The target is a DUF3024 family protein from Paraperlucidibaca, with this sequence: MMDSRLQTRVKDHLDVLMADIRPQPSERKNHDFSYRLSEALFIIEKQEPHENSDVITSTPLVKVLHLEEPEAWALYVLNDESNWQAYETTSTAADLAQALVAVRSIIASKASEQLIGDNV

The site is a stretch of strands and adjoining loops that mixes hydrophobic and charged side chains. The binder is a nanobody, numbered sequentially along its chain, and it starts as: EVQLVESGGGLVQPGGSLRLSCAASDYTFSILAAGWYRQAPGKGREFVAAILSVGATYYADSVKGRFTISRDNSKNTVYLQMNSLRAEDTAVYYCAADFERDPFDYYWGQGTQVTVSS

Here is the predicted structure of the unmutated complex.
Amino acid sequence: MMDSRLQTRVKDHLDVLMADIRPQPSERKNHDFSYRLSEALFIIEKQEPHENSDVITSTPLVKVLHLEEPEAWALYVLNDESNWQAYETTSTAADLAQALVAVRSIIASKASEQLIGDNV
Amino acid sequence: EVQLVESGGGLVQPGGSLRLSCAASDYTFSILAAGWYRQAPGKGREFVAAILSVGATYYADSVKGRFTISRDNSKNTVYLQMNSLRAEDTAVYYCAADFERDPFDYYWGQGTQVTVSS
Repeated sequence: MMDSRLQTRVKDHLDVLMADIRPQPSERKNHDFSYRLSEALFIIEKQEPHENSDVITSTPLVKVLHLEEPEAWALYVLNDESNWQAYETTSTAADLAQALVAVRSIIASKASEQLIGDNV
Repeated sequence: EVQLVESGGGLVQPGGSLRLSCAASDYTFSILAAGWYRQAPGKGREFVAAILSVGATYYADSVKGRFTISRDNSKNTVYLQMNSLRAEDTAVYYCAADFERDPFDYYWGQGTQVTVSS
């Protein structure tokens, strides 16, 4: 679990990440990114419009779990069955900076996978 | 909603052993990561051990070499084998788990009492 000082540090880094990856404000109704942070973990989500309503679909991209002793950051991605599984390239990182490098790589990889299936 | 059910607590003499179990109540949800935490009266909650889906294990320095965390995926259950118990291990032990299908946060059990006393 993360103490309040660590949660604040993580929040600050996630806010920087959002500033880097979120589209221009005028485009955010078409797709966007957000995060969720608890004392145990954080999740990066992609937000996309639902084809038949005003509903925005939130799709998790990556989950990062904090471990205390020794400090480690476990990384998970969704598999083809929409279940979390360990990220094979980097299943754990020794510090937050390394975890966020892996997070950025995962997000970049998801962007390059083409979202044509989502434009129906 | 998933529920965690802890069992195996009790009264034991110093140097004794106990095995705690934590079972998920909903069979359709697999445990992604799980841990044990403990709380003695008047103290904050303390990390004890964790196990990840890839099998990696983590231990507080105070329990290393005495406690072993393990899991049985076929039963969706996590275990804590506690050996060489000391009076300082007296606490309520809580299981916490995250699941491969659930969205966001750890779930917590109700706790099981471990008392190490002559």

None of these binders has been made or assayed; all structures and binding effects are computed. Each mutant is built on the baseline, the best design so far.

The first mutant carries E100->M, R101->Q, F104->D and Y106->I in CDR3. Beforehand, E100 and R101 meet target N83, E100 pairs backbones with target W84, F104 rests on target R36, S38, L41 and I43, and Y106 covers target M1, A40 and L65. This binder is predicted to engage the target far more tightly than the start does, and becomes the baseline. M100 keeps the backbone pairing, Q101 loses a hydrogen bond to target N83, D104 forms a salt bridge with target R36, and I106 keeps only target A40. Framework Y37 gains a hydrogen bond to the backbone of target M1. The new polar contacts may contribute, but no single replacement can take the credit.

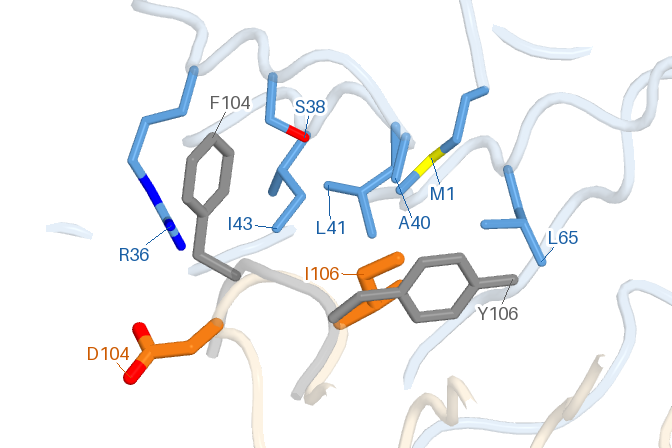
F104->D and Y106->I, with old side chains gray, new ones orange and target residues blue, including R36, A40 and L41. Throughout, dashed lines are the polar contacts of just the one model drawn; some don't hold up in repeat predictions, and the text doesn't count them.

The next mutant combines A50->G and L52->I in CDR2 with D98->K and F99->Y in CDR3. A50 grazes target L67, L52 lies against target L67 and A74, D98 forms a salt bridge with target K63, and F99 brushes target K63 and W84. The variant is predicted to be strongly affinity-lowering and is dropped. No reliable binding arrangement emerges. A lysine facing target K63 plausibly turns attraction into repulsion, though the other replacements may share the blame.

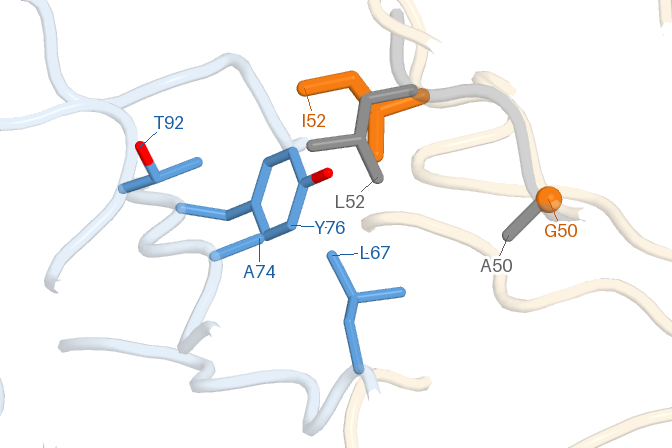
L52->I and A50->G, overlaid on the baseline pose near target L67, A74 and Y76.

L52->Q, Y59->K, D98->Q and D105->N come together. In the baseline, L52 sits on target L67 and A74, Y59 of CDR2 skims target E69, D98 pairs with target K63, and D105 of CDR3 hydrogen-bonds to target S38. The change badly hurts predicted binding, and the baseline stands. The binder cannot be placed with confidence. Losing both a hydrophobic contact and a charge pair is a possible cause.

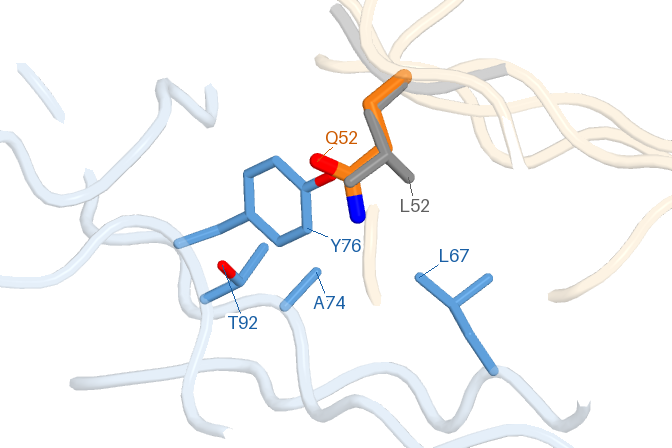
L52->Q, overlaid on the baseline pose beside target L67, A74 and Y76.

D102->S and D104->F alter CDR3, where D102 makes a backbone hydrogen bond to target K63 and D104 pairs with target R36. The change seems to help binding in the prediction, and this mutant becomes the baseline. S102 makes backbone hydrogen bonds to target K63 and W84, while the restored F104 spreads over target R36, L37, S38, L41 and I43. Binder I106 now reaches target L41, and binder D105 loses its bond to target S38. Covering this partly hydrophobic patch with a ring may be worth more than the salt bridge, although the serine could also contribute.

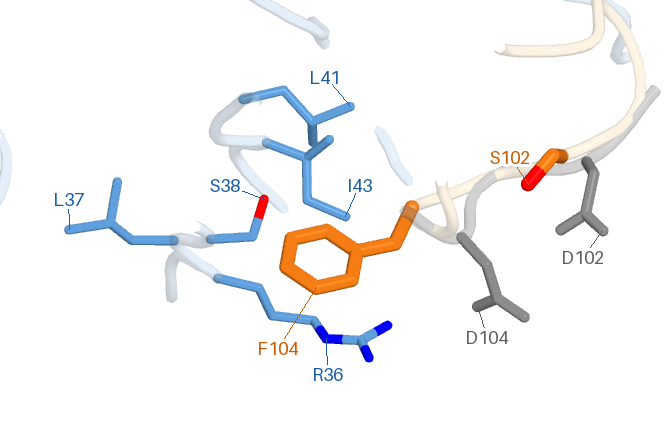
D104->F and D102->S, with target R36, L37, S38, L41 and I43.

D98->N alone removes the charge from the side chain that lies against target K63 and pairs with it. If it is introduced, binding is expected to weaken greatly, so D98 stays. The binder adopts a different pose, with N98 only grazing target A111, S112 and L115. Since asparagine is nearly the same shape as aspartate, the negative charge is probably what holds the original arrangement.

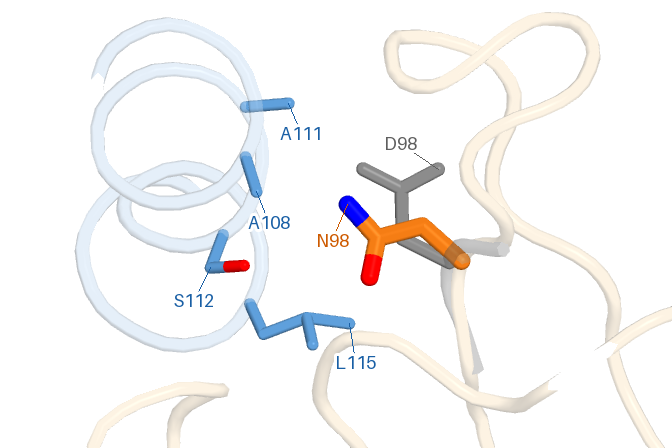
D98->N, with the baseline binder overlaid on the mutant's pose near target A111, S112 and L115.

Another mutant joins L32->A in CDR1 to Q101->D, S102->D and I106->R. L32 leans on target Y76 and W84, Q101 is at the edge of target N83, S102 bonds through its backbone to target K63 and W84, and I106 covers target A40 and L41. The modelled complex is likely far looser than with the baseline, which is kept. There is no dependable pose to inspect. Trimming the leucine and putting a charge against nonpolar target residues could each be costly, but the effects cannot be separated.

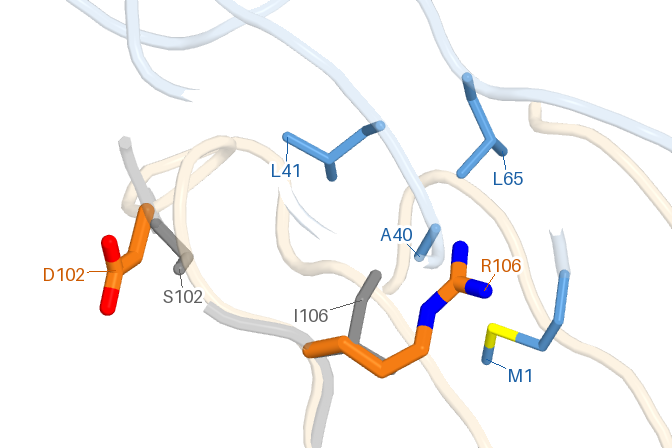
I106->R and S102->D, overlaid on the baseline pose with target M1, A40, L41 and L65.

F99->P replaces a CDR3 residue in only light contact with target K63 and W84. The binder bearing it is predicted to engage the target much less tightly than the baseline does, and is set aside. P99 makes the same faint contacts, so these do not explain the loss. Proline restricts the backbone and lacks an amide hydrogen, which may disturb the loop beside binder D98; the lost ring may also have supported that loop.

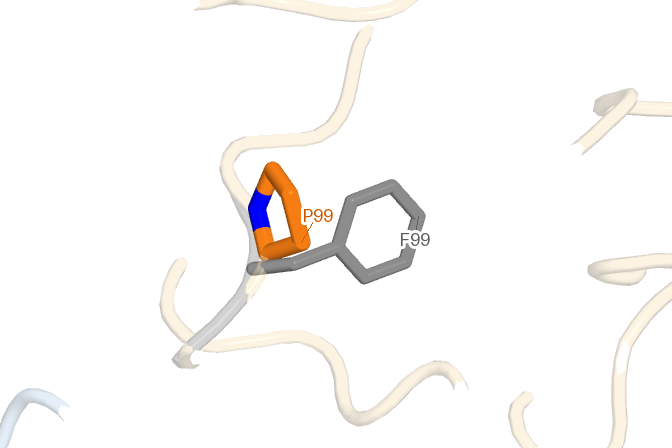
F99->P, with no target residue close enough to be drawn.

L52->H is paired with F99->L. L52 rests on target L67 and A74, and F99 skims target K63 and W84. The variant is computed to be strongly affinity-lowering and is not kept. H52 retains the leucine's partners, adds target Y76 and T92, and hydrogen-bonds to that tyrosine, while L99 remains peripheral. Among other shifts, binder D98 no longer lies snugly against target K63. More contacts need not mean a better fit: a polar ring may suit the hydrophobic patch poorly, or CDR3 may need F99.

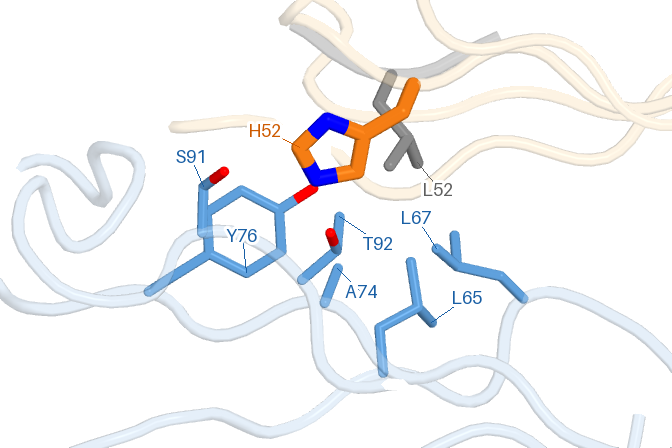
L52->H among target L67, A74, Y76 and T92.

V54->Q changes a CDR2 residue that just reaches target A86. The change is about neutral for predicted binding, and the baseline keeps V54. Q54 lightly touches target A86 and S91. The position probably lies on the rim, where a longer polar side chain can stay in water.

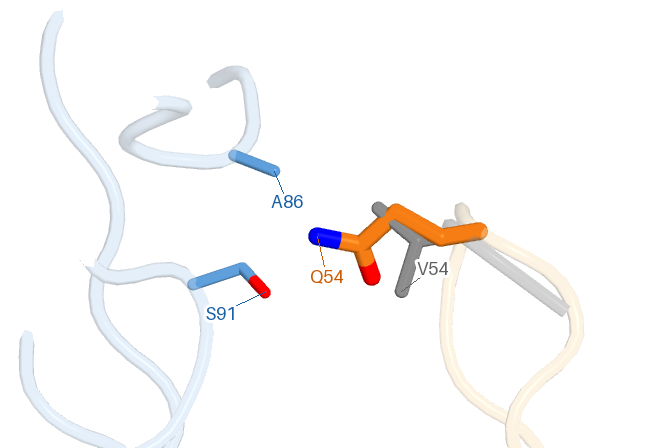
V54->Q beside target A86 and S91.

Q101->N and P103->D affect loosely engaged CDR3 residues: Q101 grazes target N83, and P103 grazes target I43, P60, K63 and W84. The pair seems not to matter for modelled binding and is not carried forward. N101 stays marginal, whereas D103 makes a backbone hydrogen bond to target K63 and a hydrogen bond to target W84. Binder D98 loses its close fit against target K63, so gains and losses may cancel.

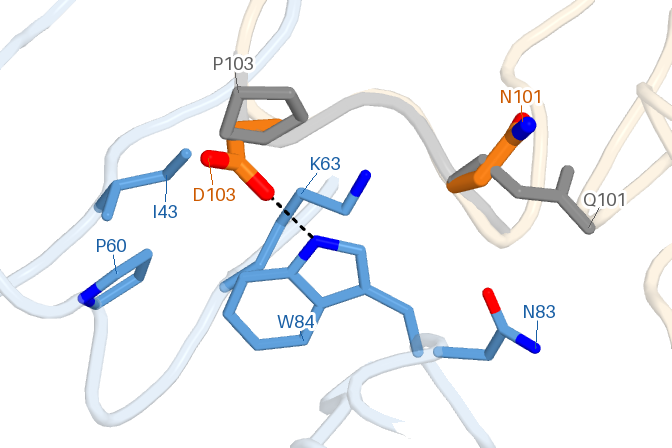
P103->D and Q101->N, with target I43, P60, K63, N83 and W84.

L32->P and D98->N replace the leucine on target Y76 and W84 and the aspartate paired with target K63. If both are introduced, binding is predicted to weaken sharply, and the baseline is unchanged. The pose shifts, putting P32 against target A108 and N98 loosely near target A108, A111, S112 and L115. D98->N does similar damage alone, so the proline's own effect is unknown.

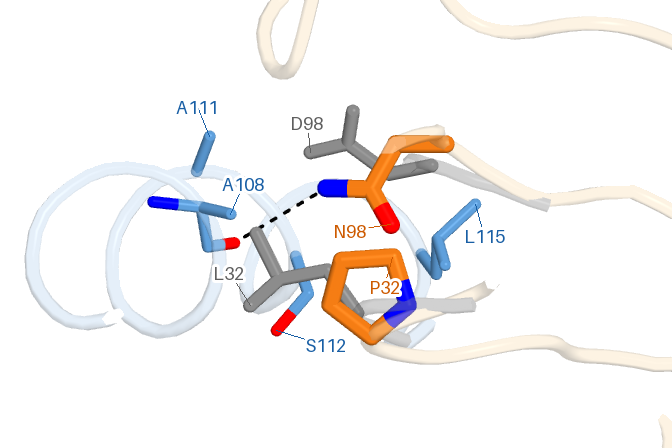
D98->N and L32->P, with the baseline binder overlaid on the mutant's pose near target A108, A111, S112 and L115.

S53->D changes a CDR2 serine in slight contact with target Y76 and A86. The computed complex is likely tighter than with the baseline, and this mutant takes its place. D53 hydrogen-bonds to target Y76. Aspartate reaches farther than serine and is a good acceptor for a tyrosine hydroxyl, which probably accounts for the gain.

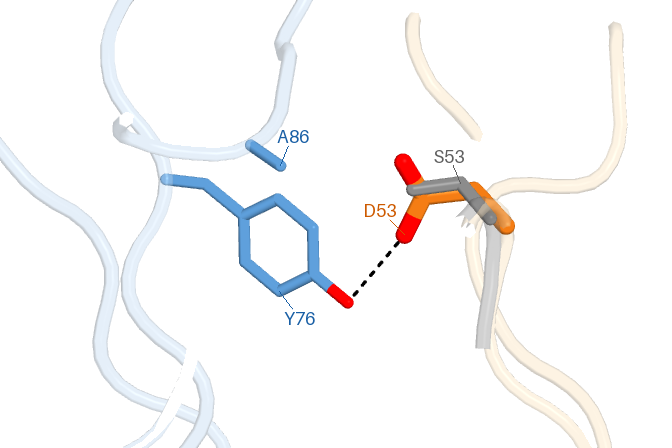
S53->D beside target Y76 and A86.

S102->F puts a large ring on the residue whose backbone bonds to target K63 and W84. This binder is expected to engage the target less tightly than the baseline does, so S102 remains. The backbone bonds persist with F102, leaving the loss unexplained by contacts. Perhaps the hydrophobic ring is left exposed with nothing to cover.

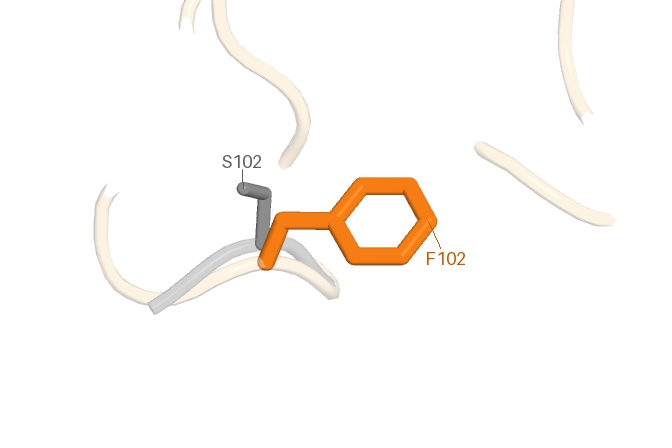
S102->F, with no target residue near enough to be shown.

Y58->H in CDR2 accompanies D98->I. Y58 lies across target L67, P70 and A72, and D98 holds the salt bridge to target K63. The variant is predicted to be severely affinity-lowering and is discarded. No trustworthy pose is found. Losing the charge at binder position 98 could be enough, so little can be concluded about the histidine.

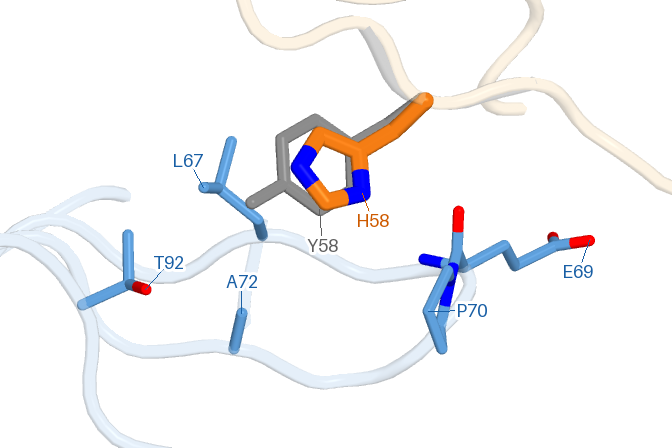
Y58->H, overlaid on the baseline pose near target L67, E69, P70 and A72.

L52->F and Y59->R both fall in CDR2. In the current baseline, L52 rests on target L67 and Y59 brushes target E69. The change greatly hurts computed binding, and neither replacement is kept. F52 touches target L65 and L67, R59 still only skims target E69, and binder D53 loses its hydrogen bond to target Y76. The larger ring may push its neighbour out of position, though the arginine cannot be cleared.

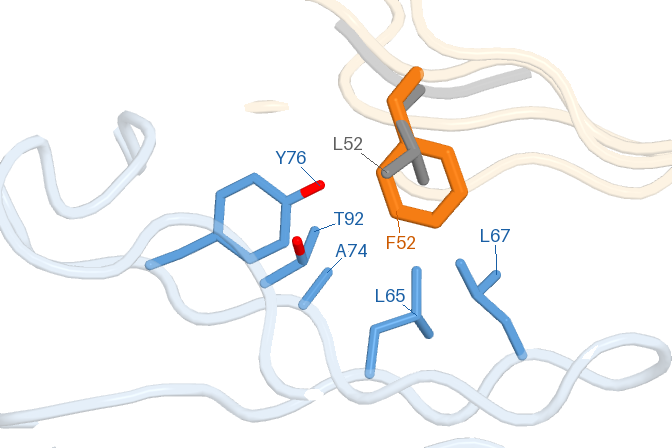
L52->F among target L65, L67, A74 and Y76.

S102->M places a long, flexible side chain where serine bonds through its backbone to target K63 and W84. It seems to hurt binding in the prediction, and the baseline stands. M102 keeps those bonds. Binder Y37 and Y59 gain hydrogen bonds to the backbones of target M1 and E69 respectively, while binder D98 sits less closely against target K63. As with phenylalanine, the contacts give no clear cause; a small polar residue may simply suit this part of the loop.

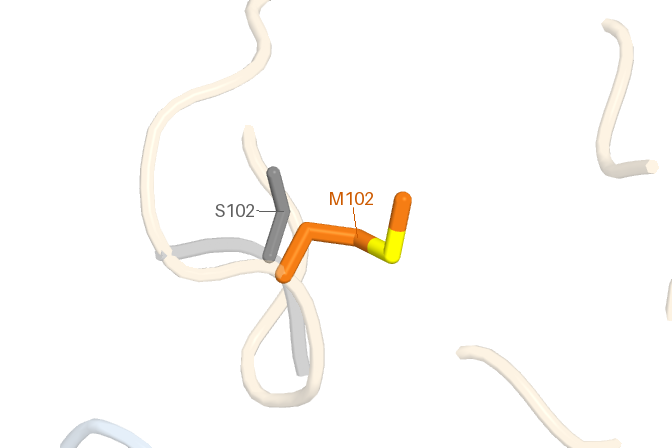
S102->M, with no target residue close enough to appear.

The best design overall carries S53->D, E100->M, R101->Q, D102->S and Y106->I, with F104 back as it began. It is predicted to bind far better than the start, through a confidently modelled interface. Its sequence is: EVQLVESGGGLVQPGGSLRLSCAASDYTFSILAAGWYRQAPGKGREFVAAILDVGATYYADSVKGRFTISRDNSKNTVYLQMNSLRAEDTAVYYCAADFMQSPFDIYWGQGTQVTVSS

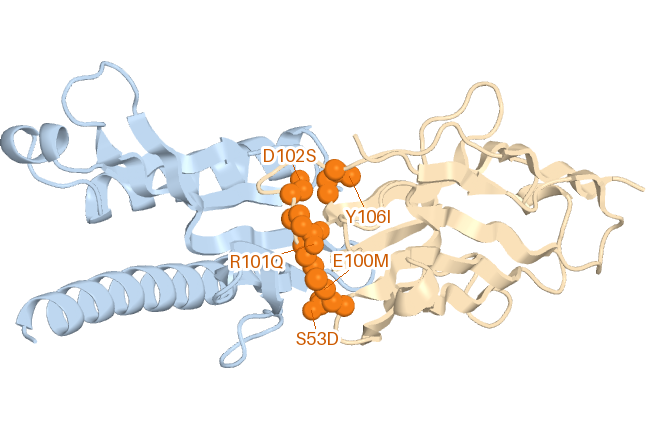
The whole final complex, with the target pale blue, the binder pale orange and the side chains that differ from the start as orange spheres.

The predictions most clearly favor a negative charge at binder position 98, facing target K63. Around it, they favor a CDR3 that keeps F99, offers backbone hydrogen bonds from M100 and S102 to the target's K63 and W84 region, and covers the patch around target L41 with aromatic F104 and aliphatic I106. The residues at binder positions 100, 101, 104 and 106 are supported only as parts of combined replacements.

In the other loops, the favored design sets L32 on target Y76 and W84, L52 and Y58 on the hydrophobic surface around target L67, and an acceptor, D53, toward target Y76. Every mutant that replaces binder L32, L52 or Y58 fares far worse, though always alongside other replacements. The framework contacts are never varied: Y37 and W108 on target M1, R45 paired with target E39, and F47 and D61 at the loop holding target E69.

The predictions argue against neutralizing or reversing binder D98, placing proline at position 99, or putting a bulky hydrophobic side chain at 102. Binder positions 54, 101 and 103 tolerate some polar replacements, but those bring no predicted gain.